Scientist: The target is an Oceanospirillales protein of the Na-translocating system MpsC family, possibly just one domain of it. The site spans several helices and their adjoining loops, and the binder is a nanobody, numbered sequentially along the chain like the target.

Target sequence: MSSIGEFKQELIKDYNVINNKVFGIGAVRQRVEIHDEKLVIIAENKRVPSLSYLKAIDNHTGELANHYLVQGLKKELLDVLTTKYNFDVNAIFKDYDVKAELSCTVIILKKHVHEYLMS

Starting nanobody: QVQLQESGGGLVQAGGSLRLSCAASGSVSRIWVTGWYRQAPGKEREFVAAIFRIGVIVYADSVKGRFTISRDNAKNTVYLQMNSLKPEDTAVYYCAVILPGDLDKVYWGQGTQVTVSS

Modelled complex:
Amino acid sequence: MSSIGEFKQELIKDYNVINNKVFGIGAVRQRVEIHDEKLVIIAENKRVPSLSYLKAIDNHTGELANHYLVQGLKKELLDVLTTKYNFDVNAIFKDYDVKAELSCTVIILKKHVHEYLMS
Amino acid sequence: QVQLQESGGGLVQAGGSLRLSCAASGSVSRIWVTGWYRQAPGKEREFVAAIFRIGVIVYADSVKGRFTISRDNAKNTVYLQMNSLKPEDTAVYYCAVILPGDLDKVYWGQGTQVTVSS
């Protein structure tokens, strides 16, 4: 059995690898909170990369690219959660607040997180 | 750091096809996104297509359905297949690359001329 602290640290590492792969930059000051069947990741993400180097792209095309990149992040995260952690994932939500430069990722599992970590 | 070489340009009749290549060398294992841009005389450079590291692809509306971007990771090469070419597609086509961690810097190729005659 891994400790809760060890699990959170490993999840943050995986999240940053995925975030760098998908968006070209990692996040900083991540927090992982566990609430029954929910995993909540709050992270600081600079809003710079996708729009500033794509500034010749019209706003519509840039927004479409971002949409597909978020879908890609969810797919990569789902894959890690299922194959590395053996979690049964019900849903993944992700949103980003531009003014605060904060991202929120919520992962809903089919059982309490504690049940997966004790097994 | 990264050097880009475009090839495959040339003169073609309207309705014809060309395939552009962008071969990358140097620190290529870190490429986050590769894009194609074009610039006609007297006009601003415009976006054509891009392919991201995770395989996401986006196109400008003006080329959707006619152009296809693809990648061969073994050769560190990105292709732009251009079908149903129009005189309006005449331009210098540039390959552009961005590396992770330094997303403010764009590496440009020298360009390849595409000329579509009516």
């Amino acid at each position: 059995m891994s400790s809760i602290g060890e699990f959170k640290q490993e999840l943050i590492k995986d999240y940053n690898v995925i975030n760098n792969k998908v968006f070209g930059i990692g996040a900083v000051r991540q927090r992982v909170e566990i609430h029954d069947e929910k995993l909540v990741i709050i992270a600081e993400n600079k809003r710079v990369p996708s729009l500033s180097y794509l500034k010749a792209i019209d706003n519509h095309t840039g927004e479409l690219a971002n949409h597909y990149l978020v879908q890609g992040l969810k797919k990569e995260l789902l894959d890690v959660l299922t194959t590395k952690y053996n979690f049964d994932v019900n849903a993944i939500f992700k949103d980003y607040d531009v003014k605060a430069e904060l991202s929120c990722t919520v992962i809903i599992l089919k059982k309490h997180v504690h049940e997966y970590l004790m097994s | 750091q990264v050097q880009l070489q475009e090839s495959g340009g040339g003169l073609v009749q309207a309705g014809g096809s060309l395939r552009l290549s962008c071969a990358a060398s140097g620190s290529v294992s870190r490429i986050w996104v590769t894009g194609w841009y074009r610039q006609a005389p007297g006009k601003e450079r415009e976006f054509v297509a891009a392919i991201f590291r995770i395989g996401v692809i986006v196109y400008a509306d003006s080329v959707k359905g006619r152009f296809t971007i693809s990648r061969d990771n073994a050769k560190n090469t990105v292709y732009l297949q251009m079908n149903s070419l129009k005189p309006e597609d005449t331009a210098v086509y540039y390959c552009a690359v961005i590396l992770p961690g330094d997303l403010d810097k764009v590496y440009w190729g020298q360009g390849t001329q595409v000329t579509v005659s009516s």

Colleague: The structures and binding effects are all model predictions, so experiments might show something different. At the start, the binder's Trp32 in CDR1, with Pro100 and Leu103 in CDR3, gathers around the target's Gly24 loop. CDR2 covers a largely hydrophobic surface including the target's Val22, Ala65 and Leu69, while framework residues meet its Ala56, Ile57 and Thr61.

Scientist: Is binding gained or reduced with Arg53→Met in the binder's CDR2?

Colleague: Gained, by prediction. Both side chains lie against the target's Lys21. Methionine can touch the lysine's hydrocarbon stem without bringing another positive charge near it, which may explain the gain. This variant becomes the current lead.

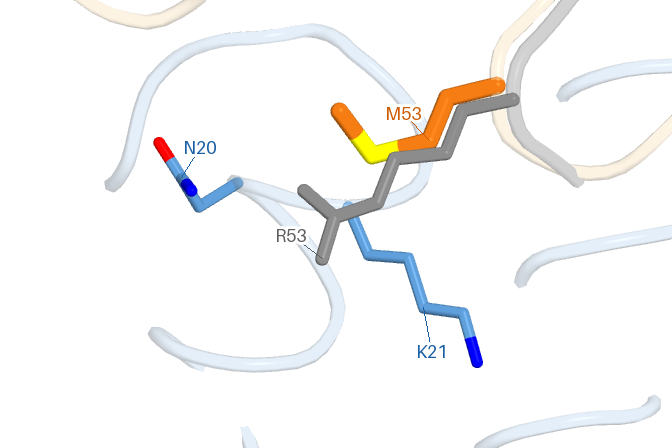
Arg53→Met beside the target's Asn20 and Lys21, with the old side chain gray, the new one orange and target residues blue. Throughout, dashed lines are the polar contacts of just the one model drawn; the text goes by what most predictions agree on, which may be fewer bonds.

Scientist: Does the binder attach better after Pro100→Leu in CDR3?

Colleague: No, it's predicted to attach about as before. In the current lead, proline only grazes the target's Asn20 and Gly24. Leucine rests against them more fully, but without evident benefit, so proline stays.

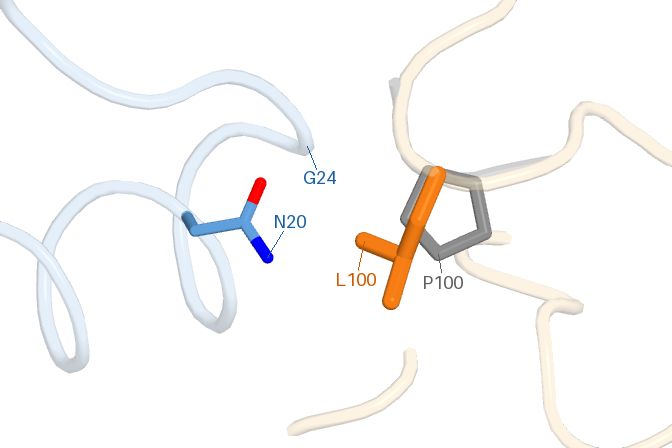
Pro100→Leu with the target's Asn20 and Gly24.

Scientist: Can I order Pro100→Lys without worrying about losing binding?

Colleague: Yes, binding is expected to hold steady. Lysine also makes fuller contact with the target's Asn20 and Gly24. The position seems to tolerate quite different side chains, and the current lead stands.

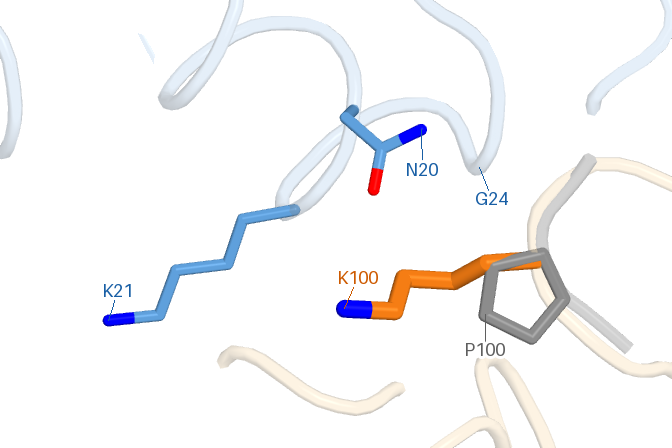
Pro100→Lys with the target's Asn20, Lys21 and Gly24.

Scientist: What are Trp32→Leu in CDR1 and Gly101→Asn in CDR3 likely to do together?

Colleague: Likely nothing to predicted binding. Leucine keeps tryptophan's contacts with the target's Phe23 and Gly24 but loses Val22, including a hydrogen bond to its backbone. The binder's Tyr37 also loses touch with the target's Tyr53. Asn101 retains glycine's backbone hydrogen bond to Gly24 and adds a bond to the target's Asn20. Gains and losses may cancel, and the pair isn't kept.

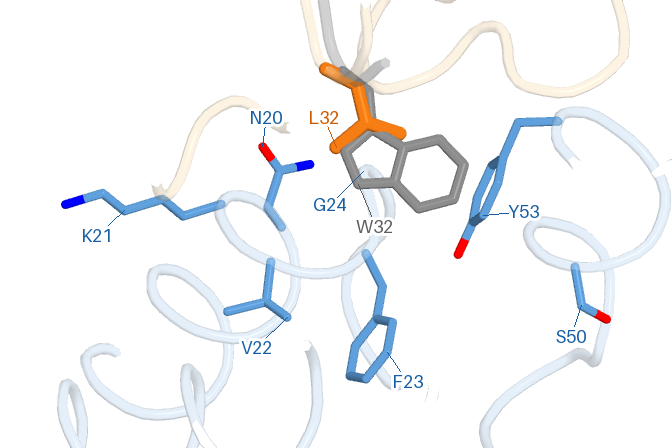
Trp32→Leu with target residues including Val22, Phe23 and Gly24.

Scientist: I'm worried Phe52→Ile in CDR2 might wreck binding. Should I be?

Colleague: Yes, binding is predicted to worsen sharply. Phenylalanine lies on the target's Ala65 and Leu69, whereas the isoleucine variant has no reliable docked position. A shorter, branched side chain may cover that patch poorly. Phe52 stays.

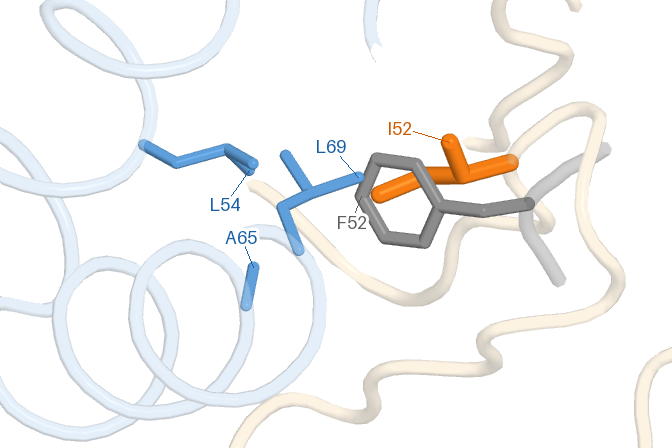
Phe52→Ile with the target's Leu54, Ala65 and Leu69.

Scientist: Is binding gained or reduced with Phe52→Met?

Colleague: Greatly reduced, in the prediction. The binder can't be placed with confidence, so Phe52 stays. Methionine is hydrophobic and flexible, which suggests that the target's Ala65 and Leu69 need something more, perhaps a broad, rigid ring.

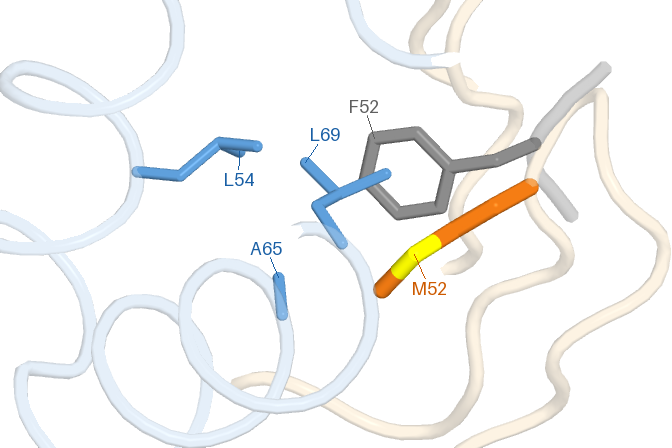
Phe52→Met with the target's Leu54, Ala65 and Leu69.

Scientist: Does the binder attach better with Trp32→Val plus Leu103→Ile in CDR3?

Colleague: No, it's predicted to attach far less well, and the pair is dropped. In the current lead, Trp32 covers the target's Val22 through Gly24, and Leu103 touches Gly24 and Ile25. The variant has no dependable pose. Both mutations put branching next to the backbone, and valine removes much bulk, but the blame can't be divided.

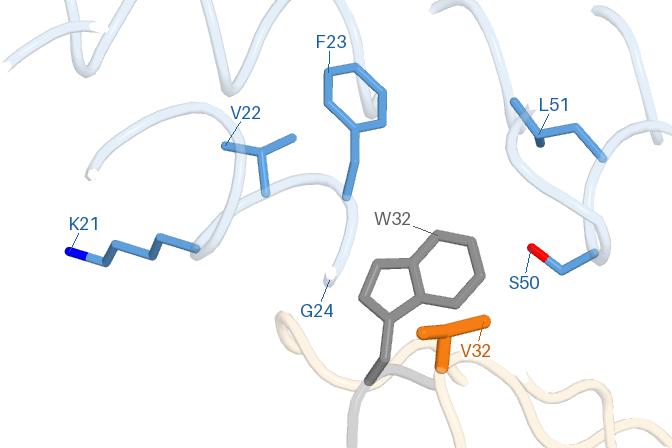
Trp32→Val with target residues including Val22, Phe23 and Gly24.

Scientist: Can I order Ile98→Val in CDR3 without losing binding?

Colleague: Yes, predicted binding holds steady. Ile98 touches the target's Tyr53 in the starting design but has no consistent contact in the current lead. The smaller valine does touch Tyr53, without a detectable advantage, so isoleucine stays.

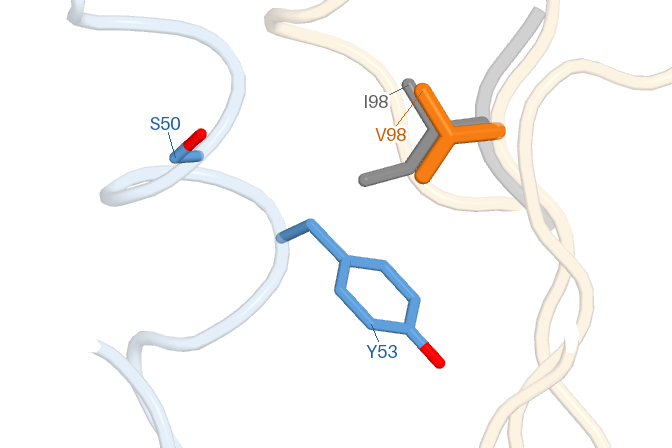
Ile98→Val with the target's Ser50 and Tyr53.

Scientist: What's Leu103→Gly likely to do to binding?

Colleague: Likely diminish it, by prediction. Leucine nestles against the target's Gly24 and Ile25, while glycine makes no lasting contact. Removing the side chain probably uncovers that surface and may loosen CDR3. It isn't kept.

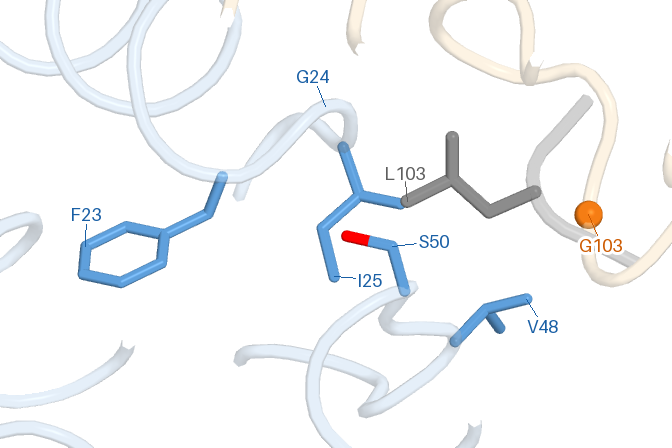
Leu103→Gly with target residues including Gly24 and Ile25.

Scientist: Should I worry that Leu103→Phe might wreck binding?

Colleague: Yes, binding is predicted to worsen. The ring keeps the target's Ile25 and reaches Val48 and Pro49, but gives up Gly24. Fitting close to that loop may matter more than adding hydrophobic surface. Leucine stays.

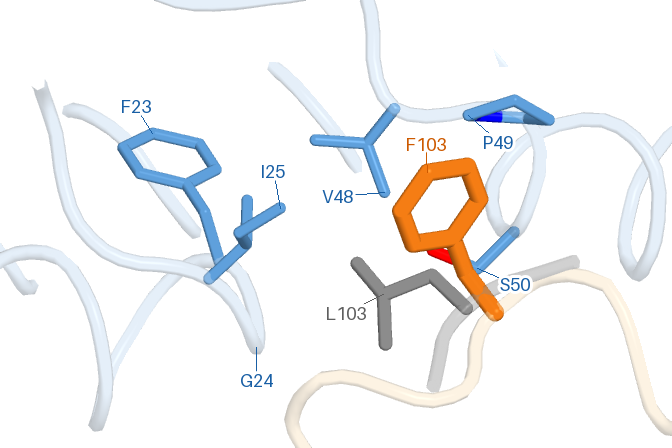
Leu103→Phe with target residues including Gly24, Ile25, Val48 and Pro49.

Scientist: Is binding gained or reduced with Phe52→Asn and Pro100→Ser together?

Colleague: Predicted binding is greatly reduced, with no convincing docked arrangement, so neither is kept. Small polar residues replace both the ring on the target's Ala65 and Leu69 and the proline skimming Asn20 and Gly24. The earlier variants make position 52 the likelier cause, though this pair can't establish it.

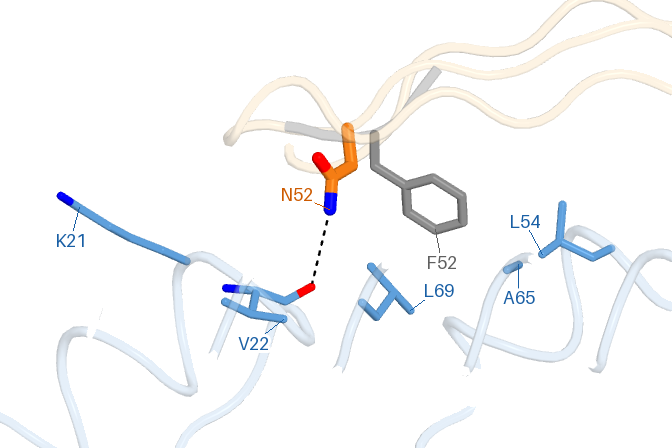
Phe52→Asn with target residues including Ala65 and Leu69.

Scientist: Could you say whether the binder attaches better after Leu103→Arg?

Colleague: No, about as before in the prediction. Arginine preserves leucine's contacts with the target's Gly24 and Ile25, touches Pro49, and hydrogen-bonds to the backbones of Phe23 and Arg47. Its stem may stand in for leucine, with the new bonds perhaps only repaying the cost of taking a charge partly out of water. The current lead stands.

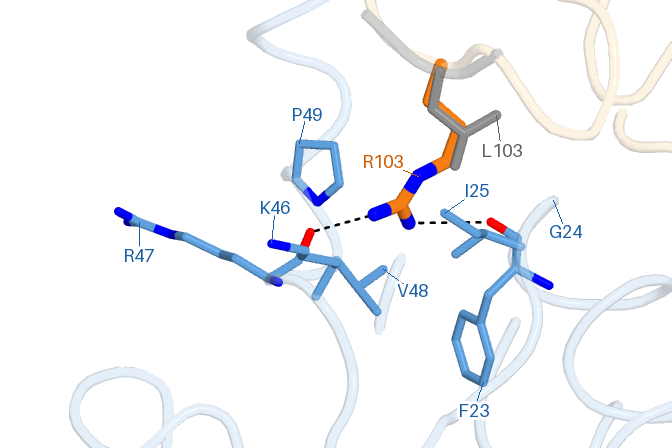
Leu103→Arg with target residues including Phe23, Gly24, Ile25 and Arg47.

Scientist: Can I order Gly101→Asn alone without worrying about binding?

Colleague: Yes, binding is predicted to improve. The backbone hydrogen bond to the target's Gly24 survives, and the new amide bonds to Asn20, probably giving CDR3 an extra anchor. This also suggests that Trp32→Leu offsets the benefit when the two are paired. Asn101 joins Met53 in the current lead.

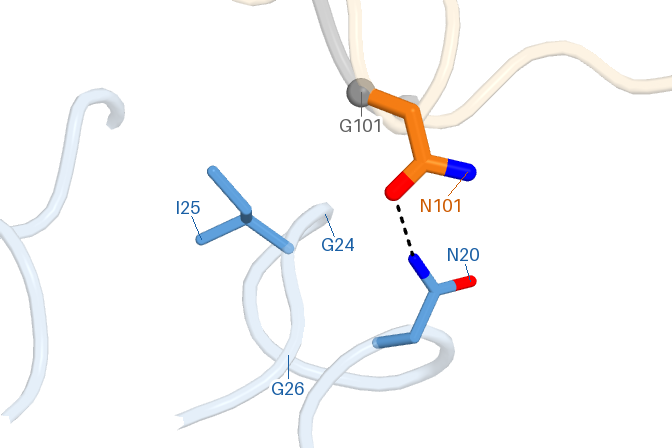
Gly101→Asn with the target's Asn20, Gly24, Ile25 and Gly26.

Scientist: What's Ile54→Leu in CDR2 likely to do?

Colleague: Likely diminish binding a great deal, the prediction says. Both residues touch the target's Lys21 and Val22, but leucine trades Leu69 for Gly72 and Glu76. The binder's Trp32 also loses its packing against Val22. Moving one branch apparently swaps a good hydrophobic partner for poorer ones and disturbs a neighbor. Ile54 stays.

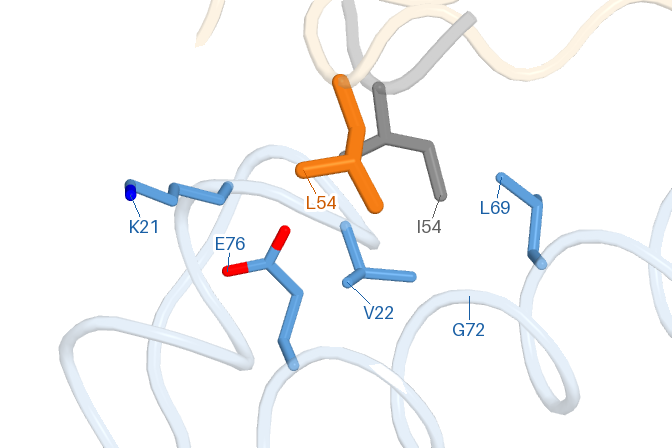
Ile54→Leu with the target's Lys21, Val22, Leu69, Gly72 and Glu76.

Scientist: I'm worried Pro100→Leu with Val106→Leu, both in CDR3, might wreck binding. Should I be?

Colleague: No, the pair is predicted to enhance it. Leu100 settles against the target's Asn20 and Gly24, which proline only brushes. Leu106 reaches the target's Lys55, probably its hydrocarbon stem, where valine has no regular contact. The binder's Trp32 also gains the target's Tyr53. Pro100→Leu alone is neutral in an earlier design, but Val106→Leu isn't tested separately, so the credit goes to the pair. Both enter the current lead.

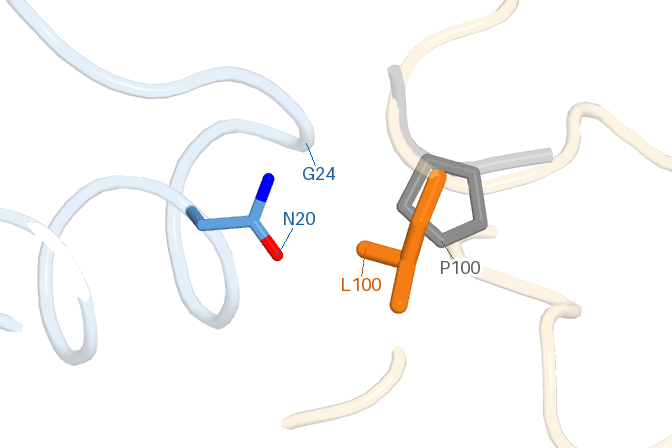
Pro100→Leu with the target's Asn20 and Gly24.

Scientist: Is binding gained or reduced with Met53→Gln and Leu103→Pro?

Colleague: Reduced, by prediction. Glutamine makes only glancing contact with the target's Lys21, where methionine sits firmly. Proline abandons leucine's partners, now Gly24, Ile25 and Tyr53, for Val48, Pro49 and a backbone hydrogen bond to the target's Ser52. The binder's Trp32, Val33 and Phe52 also lose the target's Tyr53, Leu54 and Ala65, respectively. The whole binder may shift, through either mutation or both. Neither is kept.

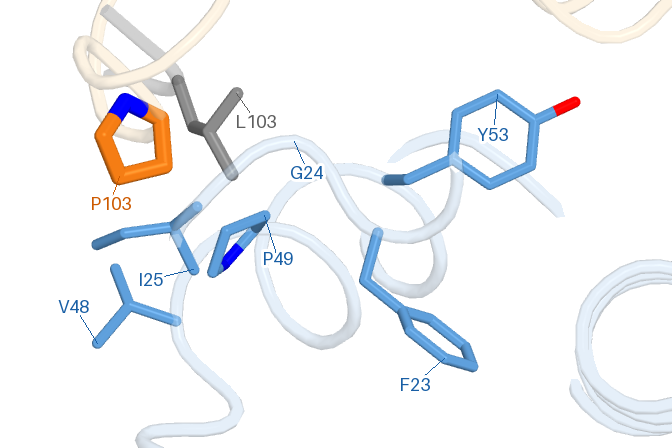
Leu103→Pro with target residues including Gly24, Ile25, Val48, Pro49 and Tyr53.

Scientist: Does the binder attach better after Trp32→Asp?

Colleague: No, it's predicted to attach far less well, with no trustworthy pose. Tryptophan spans the target's Val22, Phe23, Gly24 and Tyr53 and hydrogen-bonds to Val22's backbone. Aspartate would leave much of that uncovered and put a charge among nonpolar groups, probably a bigger disruption than leucine causes. Trp32 stays.

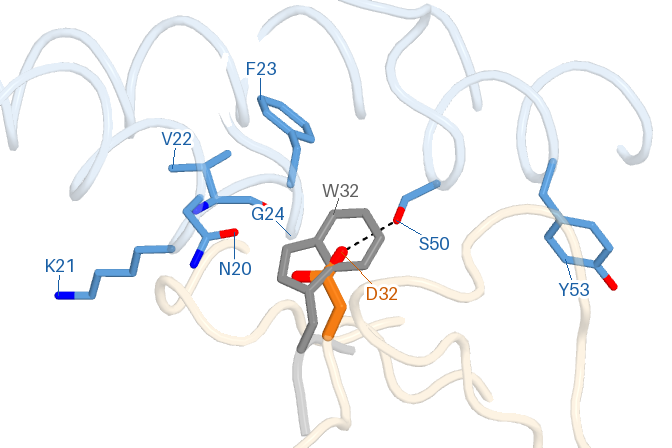
Trp32→Asp with target residues including Val22, Phe23, Gly24 and Tyr53.

Scientist: Can I order Ile54→Ala with Val56→Tyr, both in CDR2, without losing binding?

Colleague: No, predicted binding drops steeply, and the binder's placement becomes uncertain. In the current lead, Ile54 bridges the target's Lys21, Val22, Leu69 and Gly72, while Val56 meets Tyr68 and Leu69. Alanine may leave a gap and tyrosine may crowd the helix, but their effects can't be separated. The pair is dropped.

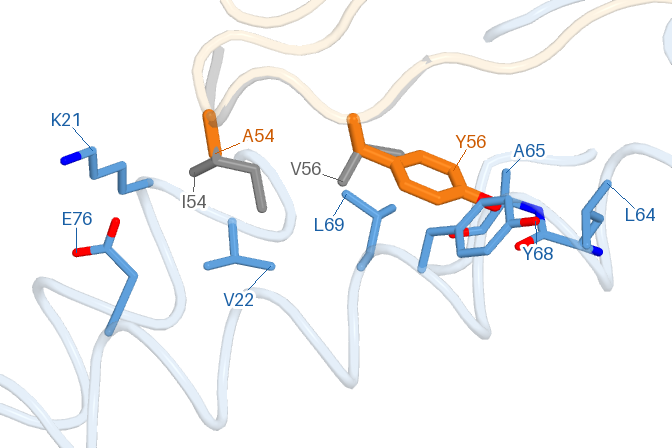
Ile54→Ala and Val56→Tyr laid onto the earlier design's pose, with target residues including Val22, Tyr68 and Leu69.

Scientist: What's Phe52→Leu likely to do to binding?

Colleague: Likely diminish it severely, again by prediction, and no credible pose emerges. Like isoleucine and methionine, leucine seems unable to replace the flat ring on the target's Ala65 and Leu69. Phe52 stays.

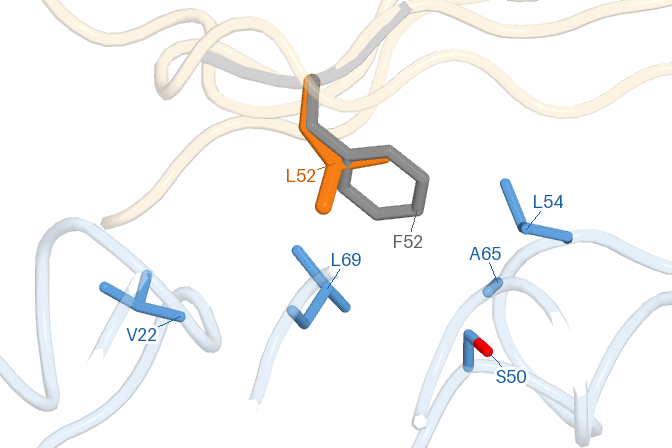
Phe52→Leu laid onto the earlier design's pose, with target residues including Ala65 and Leu69.

Scientist: Which design comes out best overall?

Colleague: The one carrying Arg53→Met, Pro100→Leu, Gly101→Asn and Val106→Leu. It's predicted to bind far better than the starting nanobody, with a confidently modelled interface.

Final sequence: QVQLQESGGGLVQAGGSLRLSCAASGSVSRIWVTGWYRQAPGKEREFVAAIFMIGVIVYADSVKGRFTISRDNAKNTVYLQMNSLKPEDTAVYYCAVILLNDLDKLYWGQGTQVTVSS

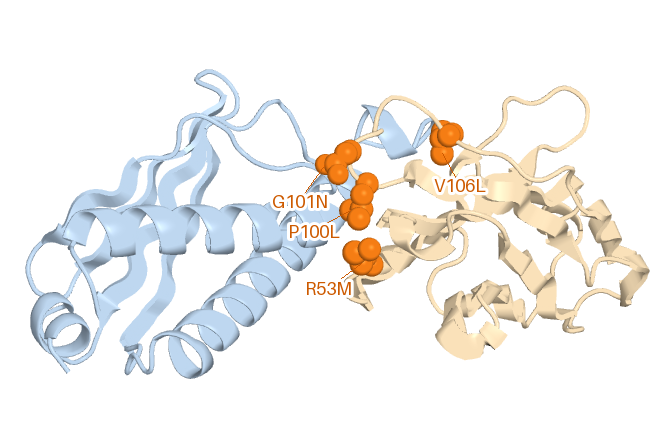
The whole final complex, with the target pale blue, the binder pale orange and side chains that differ from the start as orange spheres.

Scientist: So what does this target want from a binder?

Colleague: The predictions favor a closely fitted hydrophobic core. That means the binder's Phe52 ring on the target's Ala65 and Leu69, Ile54 between Val22 and Leu69, and Trp32 over Val22 through Gly24, bonded to the backbone. Val56, Val58, Phe47 and Tyr37 extend the interface, though none is tested alone.

Around that core, they favor uncharged methionine at binder position 53 beside the target's Lys21, an amide at 101 to bond with Asn20, and leucines at 100 and 106 together. Position 103 seems to need a side chain that touches both Gly24 and Ile25, as leucine and arginine do. Positions 98 and 100 tolerate the single swaps tried.

The predictions argue against aliphatic replacements for Phe52, a small charged residue at 32, glycine or phenylalanine at 103, and even leucine at 54. In the core, shape appears to count as much as hydrophobicity.